The starting design is a nanobody modelled against a glutaredoxin domain-containing protein from candidate phyla bacteria. No binding has been measured: the structures are predictions, and every outcome is inferred from them.

Target: MSKITIYSTATCGYCKMLKSYLQSKDIDYDEKHADQDQKLAEELYEKSGQLGVPFTIIEKEDGTVEKVLGFDRNKINSVLGIA

Starting nanobody: QVQLVESGGGLVQAGGTLKLSCAASGSISDAEYMAWYRQAPGKQRELVASIFRSGVIVYADSVKGRFTISKDNAENTLYLRMNSLKPEDTAVYYCKANYYRGLDEYDYWGQGTQVTVSS

Here is the predicted structure of the unmutated complex.
């Protein structure tokens, strides 16, 4: 089972769309509010090299880690095996 | 449409202080974040400091403890106070404002202000 983490902000429209999409597929995720915690904002910058959201980290059971910038539905589907 | 204009750059000796300003033509209170970036000749543009709408701040490791970012929403102005300046801080400094308009994200950049730190 993949572990999904989404970095987001309160006003980010595509963050809301991504969460709604995953919820519509009954896919669980953890959310890190980068605009609410300096440590999380620093973590976003360290892991993605930039400050834009959404930024999604997918840790697969085999240990591979995939990183997705923005609401890239095709890449999300490919990584998670969604048809 | 937001226009950003930086000022306050110049020539300063190592150990000195400068305060940069970035005047915006529109409201900065609605910006998702504002930031200072810098670019030295032949190098990639890099983040110096950012401040989110919420007040959360990020600094590049190279400037932590020496630089302070702040903003004045009423005056639509972003600031960078730079203390203990080093020759490696020499660069063109750029102001950035990031906004969401509906679902779309928009970046606005200033034209930059030169900071030169002599040894």

Numbering runs sequentially along each chain. The binder's CDR2 (Phe52, Ser54, Val56, Val58) lies along the target's Asp35 loop and the helix that follows. In CDR1, Glu32 hydrogen-bonds to target Thr9 and Thr11, while Tyr33 joins framework Leu47 against target Leu51. CDR3 reaches target Cys12, Gly13 and Tyr14 through Tyr100 and Leu103.

The first round tries Glu32Ser/Phe52Met, and computed binding goes down. Glu32 loses its carboxylate, and a flexible chain replaces the ring that meets target Asp35, Ala41 and Leu51. The model cannot place this variant reliably, and either mutation could be responsible.

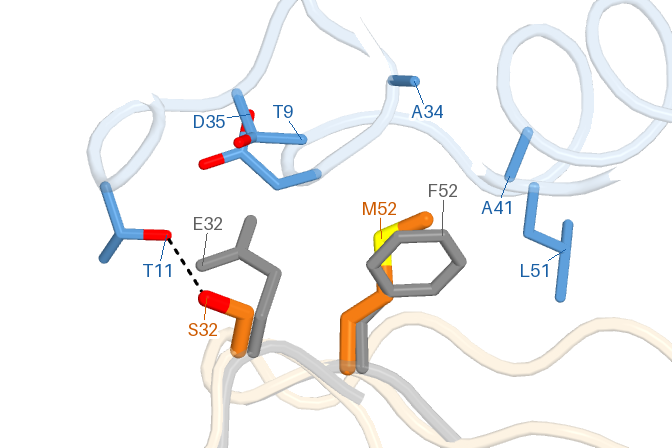
Glu32Ser/Phe52Met near target Thr11, Asp35 and Leu51, with old side chains gray, new ones orange and target residues blue. In every panel, a dashed line is a polar contact in that particular model; the text goes by what most predictions agree on, which may be fewer bonds.

With Val58Tyr, the modelled interaction gets weaker. Valine rests against target Ala41 and Glu42, whereas the tyrosine variant finds no dependable position. The larger ring may not fit this parent sequence.

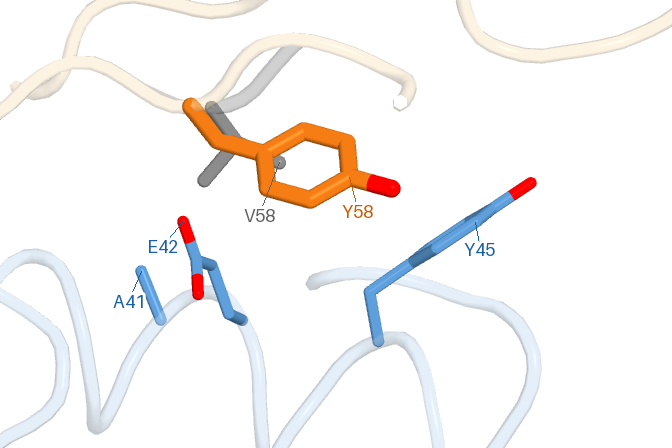
Val58Tyr beside target Ala41, Glu42 and Tyr45.

Tyr100Asp makes the nanobody more likely to bind, by the model, and gives a new parent sequence. Tyrosine touches target Cys12 and hydrogen-bonds to the Val53 backbone; aspartate only grazes target Cys12, Gly13 and Tyr14, and binder Leu103 loses contacts too. That does not explain the gain, but a helix starts here, and its exposed backbone NH groups plausibly welcome a negative charge.

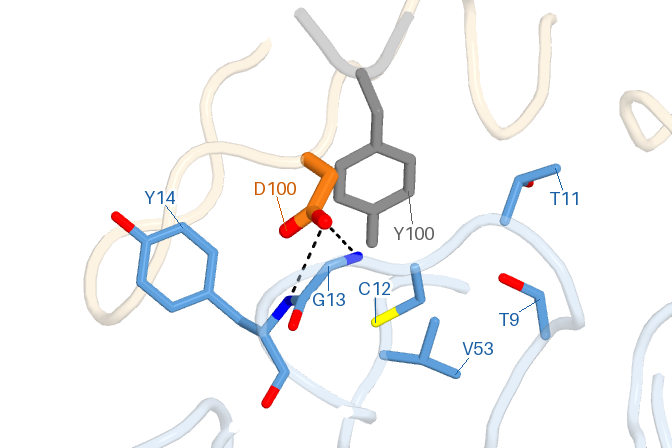
Tyr100Asp near target Cys12, Gly13, Tyr14 and Val53.

Next comes Val56Phe/Asp104Lys, which raises computed binding and is carried forward. Valine at this stage touches target Asp35, Gln36 and Gln38, and the broader ring covers Asp37 as well. Binder Ser54 now hydrogen-bonds to the side chain of target Asp35 instead of its backbone, and the binder's Tyr59 backbone bonds to target Gln38. Position 104 in CDR3 has no lasting contact before or after, though this round cannot separate the two mutations.

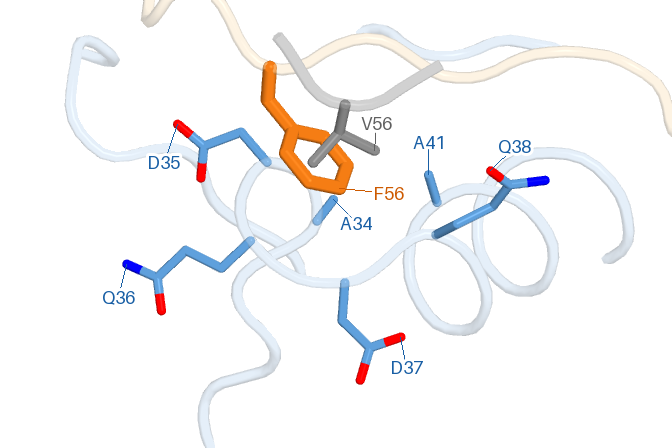
Val56Phe against target Asp35, Gln36, Asp37 and Gln38.

Val58Tyr returns in Val58Tyr/Tyr59Ser, and the modelled interaction gets stronger, so both join the parent sequence. Valine by now touches only target Gln38, while tyrosine spans Gln38, Ala41 and Glu42. Ser59 keeps the backbone hydrogen bond to target Gln38, and binder Ile57 adds another. Since Val58Tyr alone did worse earlier, its value seems to depend on context, perhaps the smaller neighbor or the mutations adopted in between.

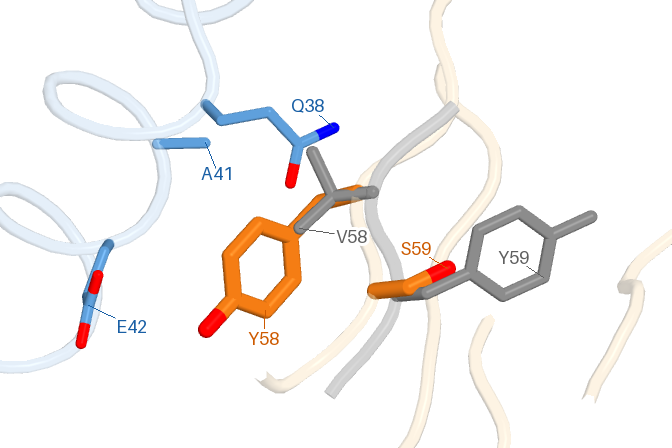
Val58Tyr/Tyr59Ser beside target Gln38, Ala41 and Glu42.

Ser54Phe sends computed binding sharply down. The hydroxyl's hydrogen bond to target Asp35 gives way to a ring against target Thr11, and binder Ile57 loses its bond to target Gln38. A nonpolar ring is probably a poor exchange for a small donor beside a carboxylate.

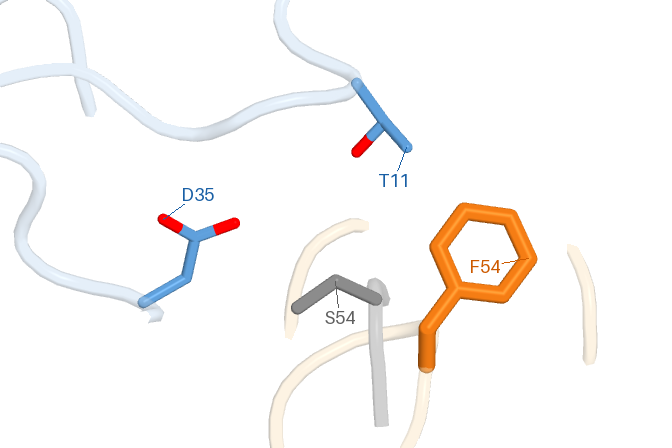
Ser54Phe near target Thr11 and Asp35.

With Phe52Leu, the design is far less likely to bind, by the model. Phenylalanine bridges target Thr9, Asp35, Ala41 and Leu51, and with leucine the complex becomes uncertain. Hydrophobicity alone appears insufficient without the ring's size and flat shape.

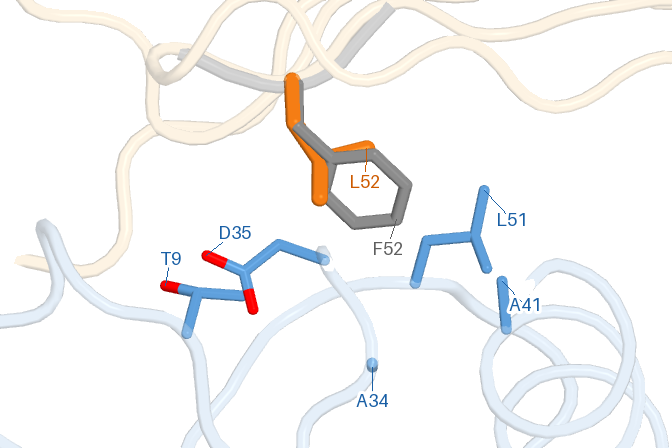
Phe52Leu among target Thr9, Asp35, Ala41 and Leu51.

Ser54Pro greatly weakens the modelled interaction, leaving no trustworthy placement. Proline has neither a hydroxyl nor a backbone NH to offer target Asp35, and it may also distort the CDR2 turn.

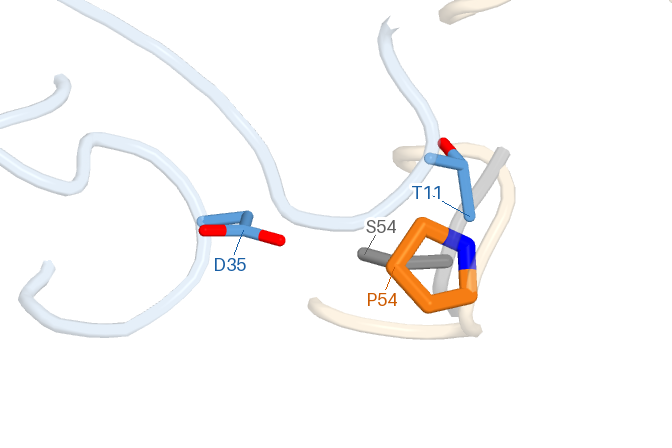
Ser54Pro near target Thr11 and Asp35.

Gly102Asp, in CDR3, lifts computed binding and enters the parent sequence. Glycine brushes target Gln50, Gly52 and Leu69, whereas aspartate brushes Tyr14. Binder Asp100 now rests against target Tyr14 and binder Glu32 gains a hydrogen bond to target Thr11, although a few other contacts go. The benefit may be indirect, through a better-seated loop.

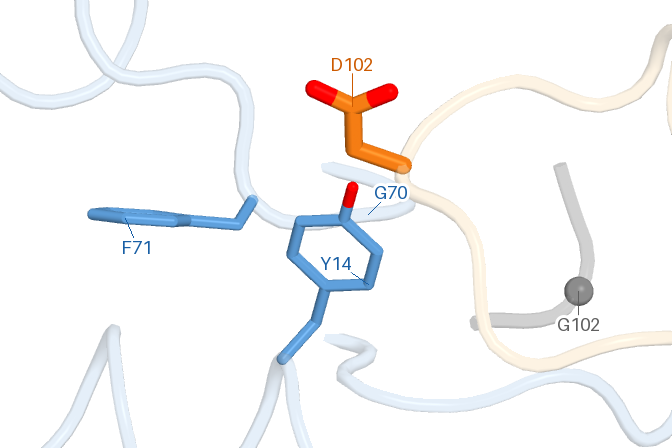
Gly102Asp near target Tyr14, Gly70 and Phe71, with the old binder overlaid on the new pose.

After Tyr33Ile/Asp100Leu, the modelled interaction is much weaker, and the binder's position is unresolved. Tyr33 lies against target Leu51, and Asp100 by now hydrogen-bonds to the backbone of target Gly13 and Tyr14. Leucine's side chain cannot accept those bonds, but the loss of the Tyr33 ring may matter too.

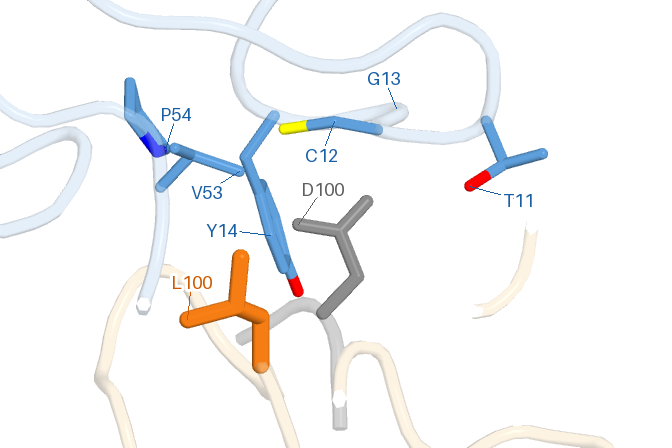
Asp100Leu near target Cys12, Gly13 and Tyr14.

Tyr58Phe/Asp102Ser leaves the design less likely to bind, by the model. Phenylalanine retains the contacts with target Gln38, Ala41 and Glu42, while serine sits closer to target Tyr14 and gains a backbone hydrogen bond with target Phe71. Further bonds appear elsewhere, so the contacts do not account for the decline. The missing Tyr58 hydroxyl or Asp102 charge could be the cause.

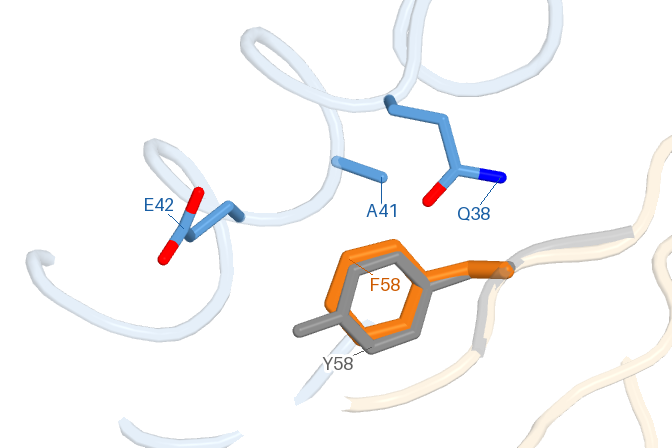
Tyr58Phe beside target Gln38, Ala41 and Glu42.

The reversion Phe56Val lowers computed binding steeply. Contact with target Asp37 disappears, binder Ser54 switches back to the backbone of target Asp35, and binder Tyr58 leaves target Ala41. This isolates the value of Phe56 in the current parent sequence and suggests that the ring also helps position its neighbors.

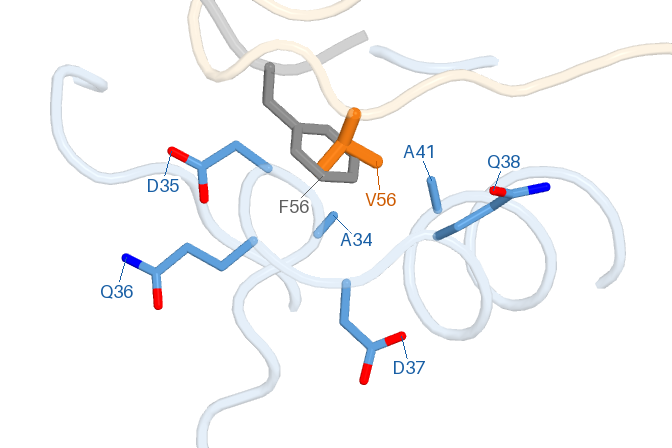
Phe56Val against target Asp35, Gln36, Asp37 and Gln38.

With Phe52Gly/Phe56Leu, the modelled interaction gets far weaker and no convincing complex emerges. Glycine removes the side chain that meets target Thr9, Asp35 and Leu51, and leucine offers less surface to the target's Asp35 to Gln38 stretch. Their separate costs are unknown.

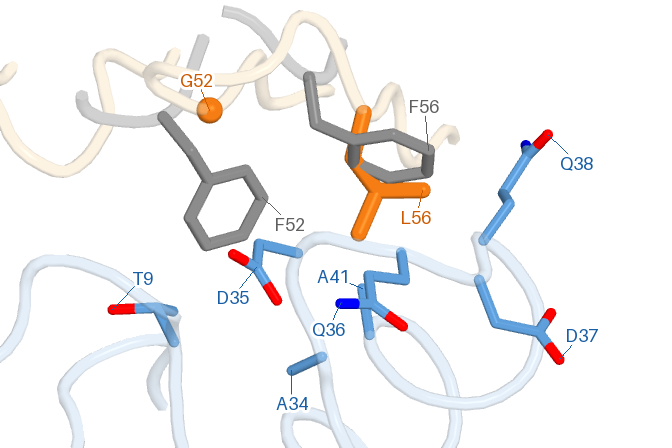
Phe52Gly/Phe56Leu near target Thr9, Asp35, Asp37 and Gln38.

Ser54Val/Ile57Tyr brings a large drop in computed binding. Valine touches target Asp35 but no longer hydrogen-bonds to it, while Tyr57 preserves the backbone bond to target Gln38. The lost hydroxyl is the likelier cause, given the other mutations at 54, though Tyr57 is not tested alone.

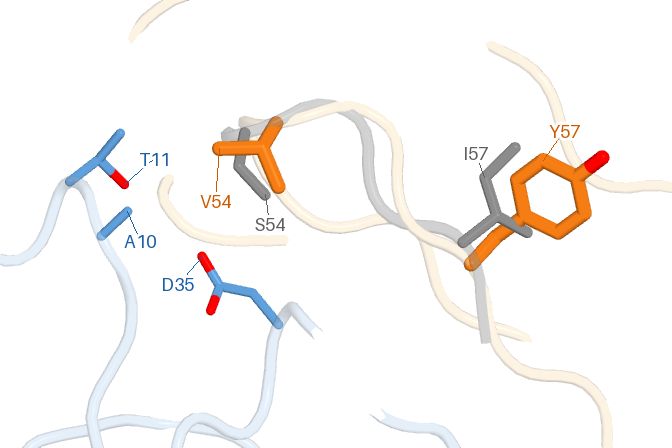
Ser54Val/Ile57Tyr near target Thr11 and Asp35.

Ser54Phe, retried in the current parent sequence, again makes binding much less likely, by the model. The same trade recurs: a hydrogen bond to target Asp35 for contact with target Thr11.

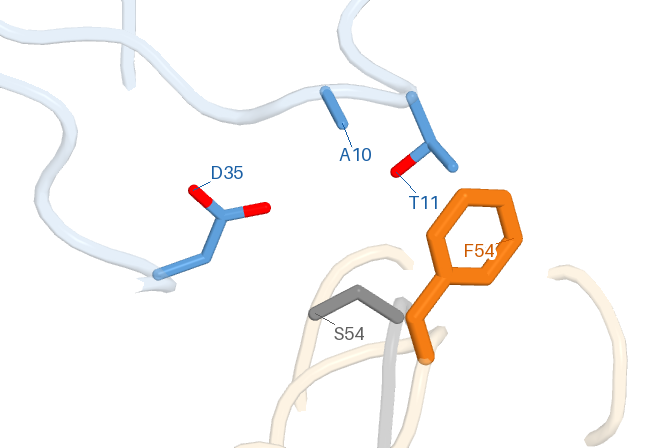
Ser54Phe beside target Ala10, Thr11 and Asp35.

For Glu32Tyr/Phe56Tyr, computed binding falls a long way, and the model cannot settle on an arrangement. One mutation replaces the carboxylate bonded to target Thr11 with a bulky ring; the other adds a hydroxyl to the ring covering target Asp35 to Gln38. The first is the larger chemical change, but neither is isolated.

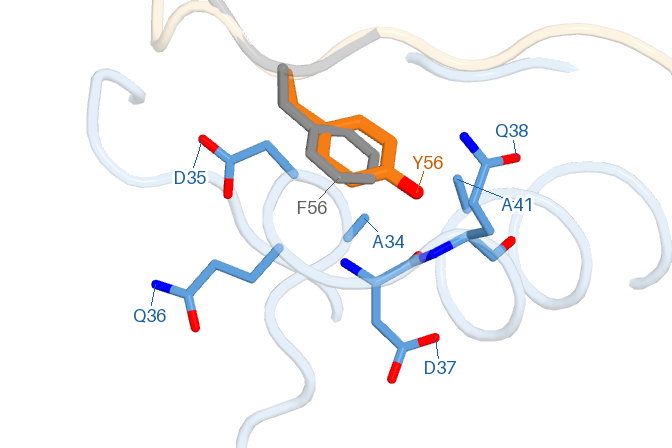
Phe56Tyr near target Asp35 to Gln38, with the variant overlaid on the earlier design's pose.

Glu32Asp/Ser59Thr weakens the modelled interaction. Glutamate touches and hydrogen-bonds to target Thr11, while aspartate, one carbon shorter, keeps no stable contact. Position 59 goes from grazing target Gln38 to bonding with it through the backbone, so lost reach at 32 is the more plausible explanation.

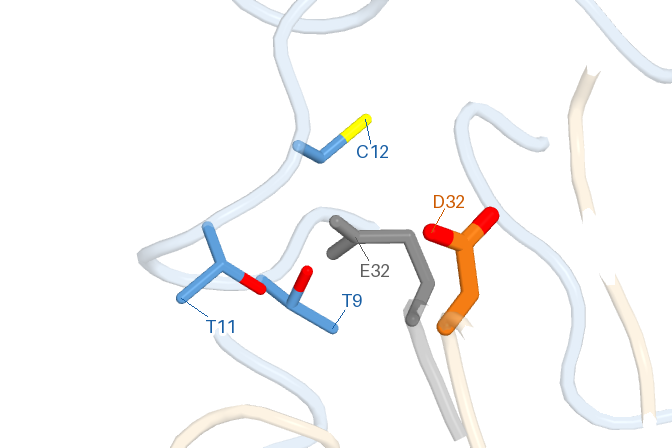
Glu32Asp near target Thr9, Thr11 and Cys12.

Phe52Leu/Phe56Glu is far less likely to bind, by the model, and yields no credible docking. Phe52Leu was already costly alone, so the part played by Glu56 is unclear, although it swaps a ring for a negative charge beside target Asp35 and Asp37.

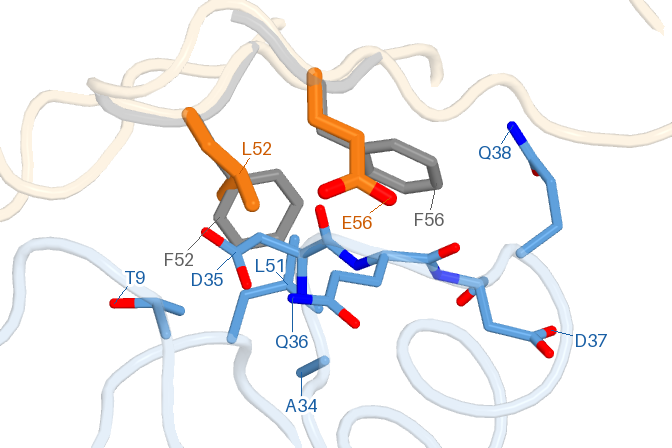
Phe52Leu/Phe56Glu near target Asp35, Asp37 and Leu51, with the variant overlaid on the earlier design's pose.

Phe52Ile cuts computed binding heavily, with the binder's placement again in doubt. Like leucine, the branched side chain apparently cannot stand in for the ring between target Thr9, Asp35 and Leu51.

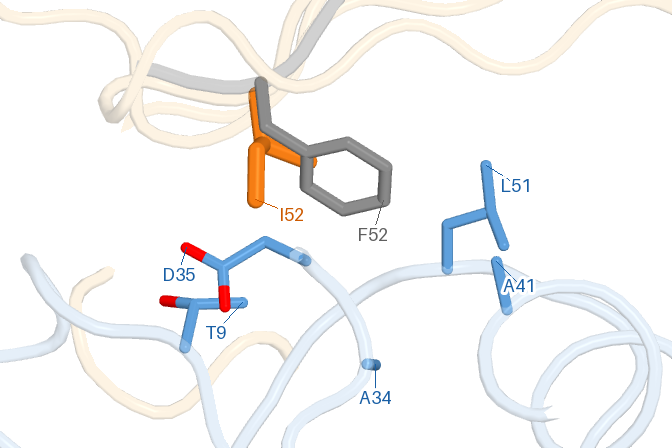
Phe52Ile near target Thr9, Asp35 and Leu51, with the variant overlaid on the earlier design's pose.

The best design overall is the parent sequence from round nine, carrying Val56Phe/Val58Tyr/Tyr59Ser/Tyr100Asp/Gly102Asp/Asp104Lys. Its interface is modelled with confidence, and its predicted binding is far stronger than that of the starting design.

Final nanobody: QVQLVESGGGLVQAGGTLKLSCAASGSISDAEYMAWYRQAPGKQRELVASIFRSGFIYSADSVKGRFTISKDNAENTLYLRMNSLKPEDTAVYYCKANYDRDLKEYDYWGQGTQVTVSS

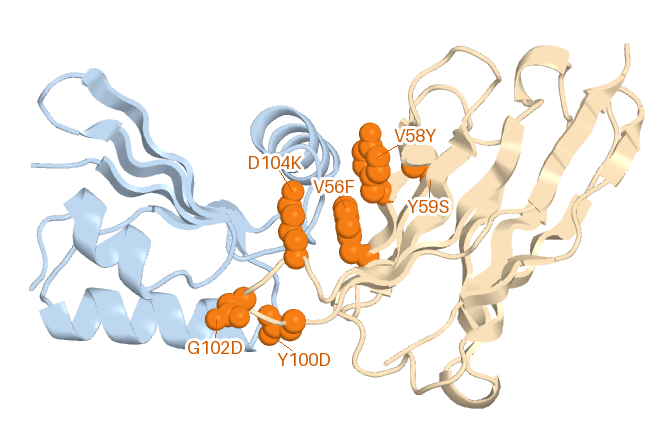
The whole final complex, with the target pale blue, the binder pale orange and side chains that differ from the start as orange spheres.

Against this target, the predictions favor an aromatic CDR2 built around one small hydrogen-bond donor. Binder Phe52 fills the space between target Thr9, Asp35 and Leu51, Phe56 covers target Asp35 to Gln38, and Ser54 bonds to target Asp35. Binder Tyr58 suits the helix face at target Gln38, Ala41 and Glu42, though it gains only alongside Ser59 and the earlier mutations. In CDR3 they favor aspartate at 100, facing the backbone of target Gly13 and Tyr14, and aspartate over glycine at 102. With less direct evidence, they support keeping the reach of binder Glu32 toward target Thr11 and the ring of binder Tyr33 against target Leu51. They argue against aliphatic side chains at 52 or 56, nonpolar residues or proline at 54, and judging a mutation by added contacts alone.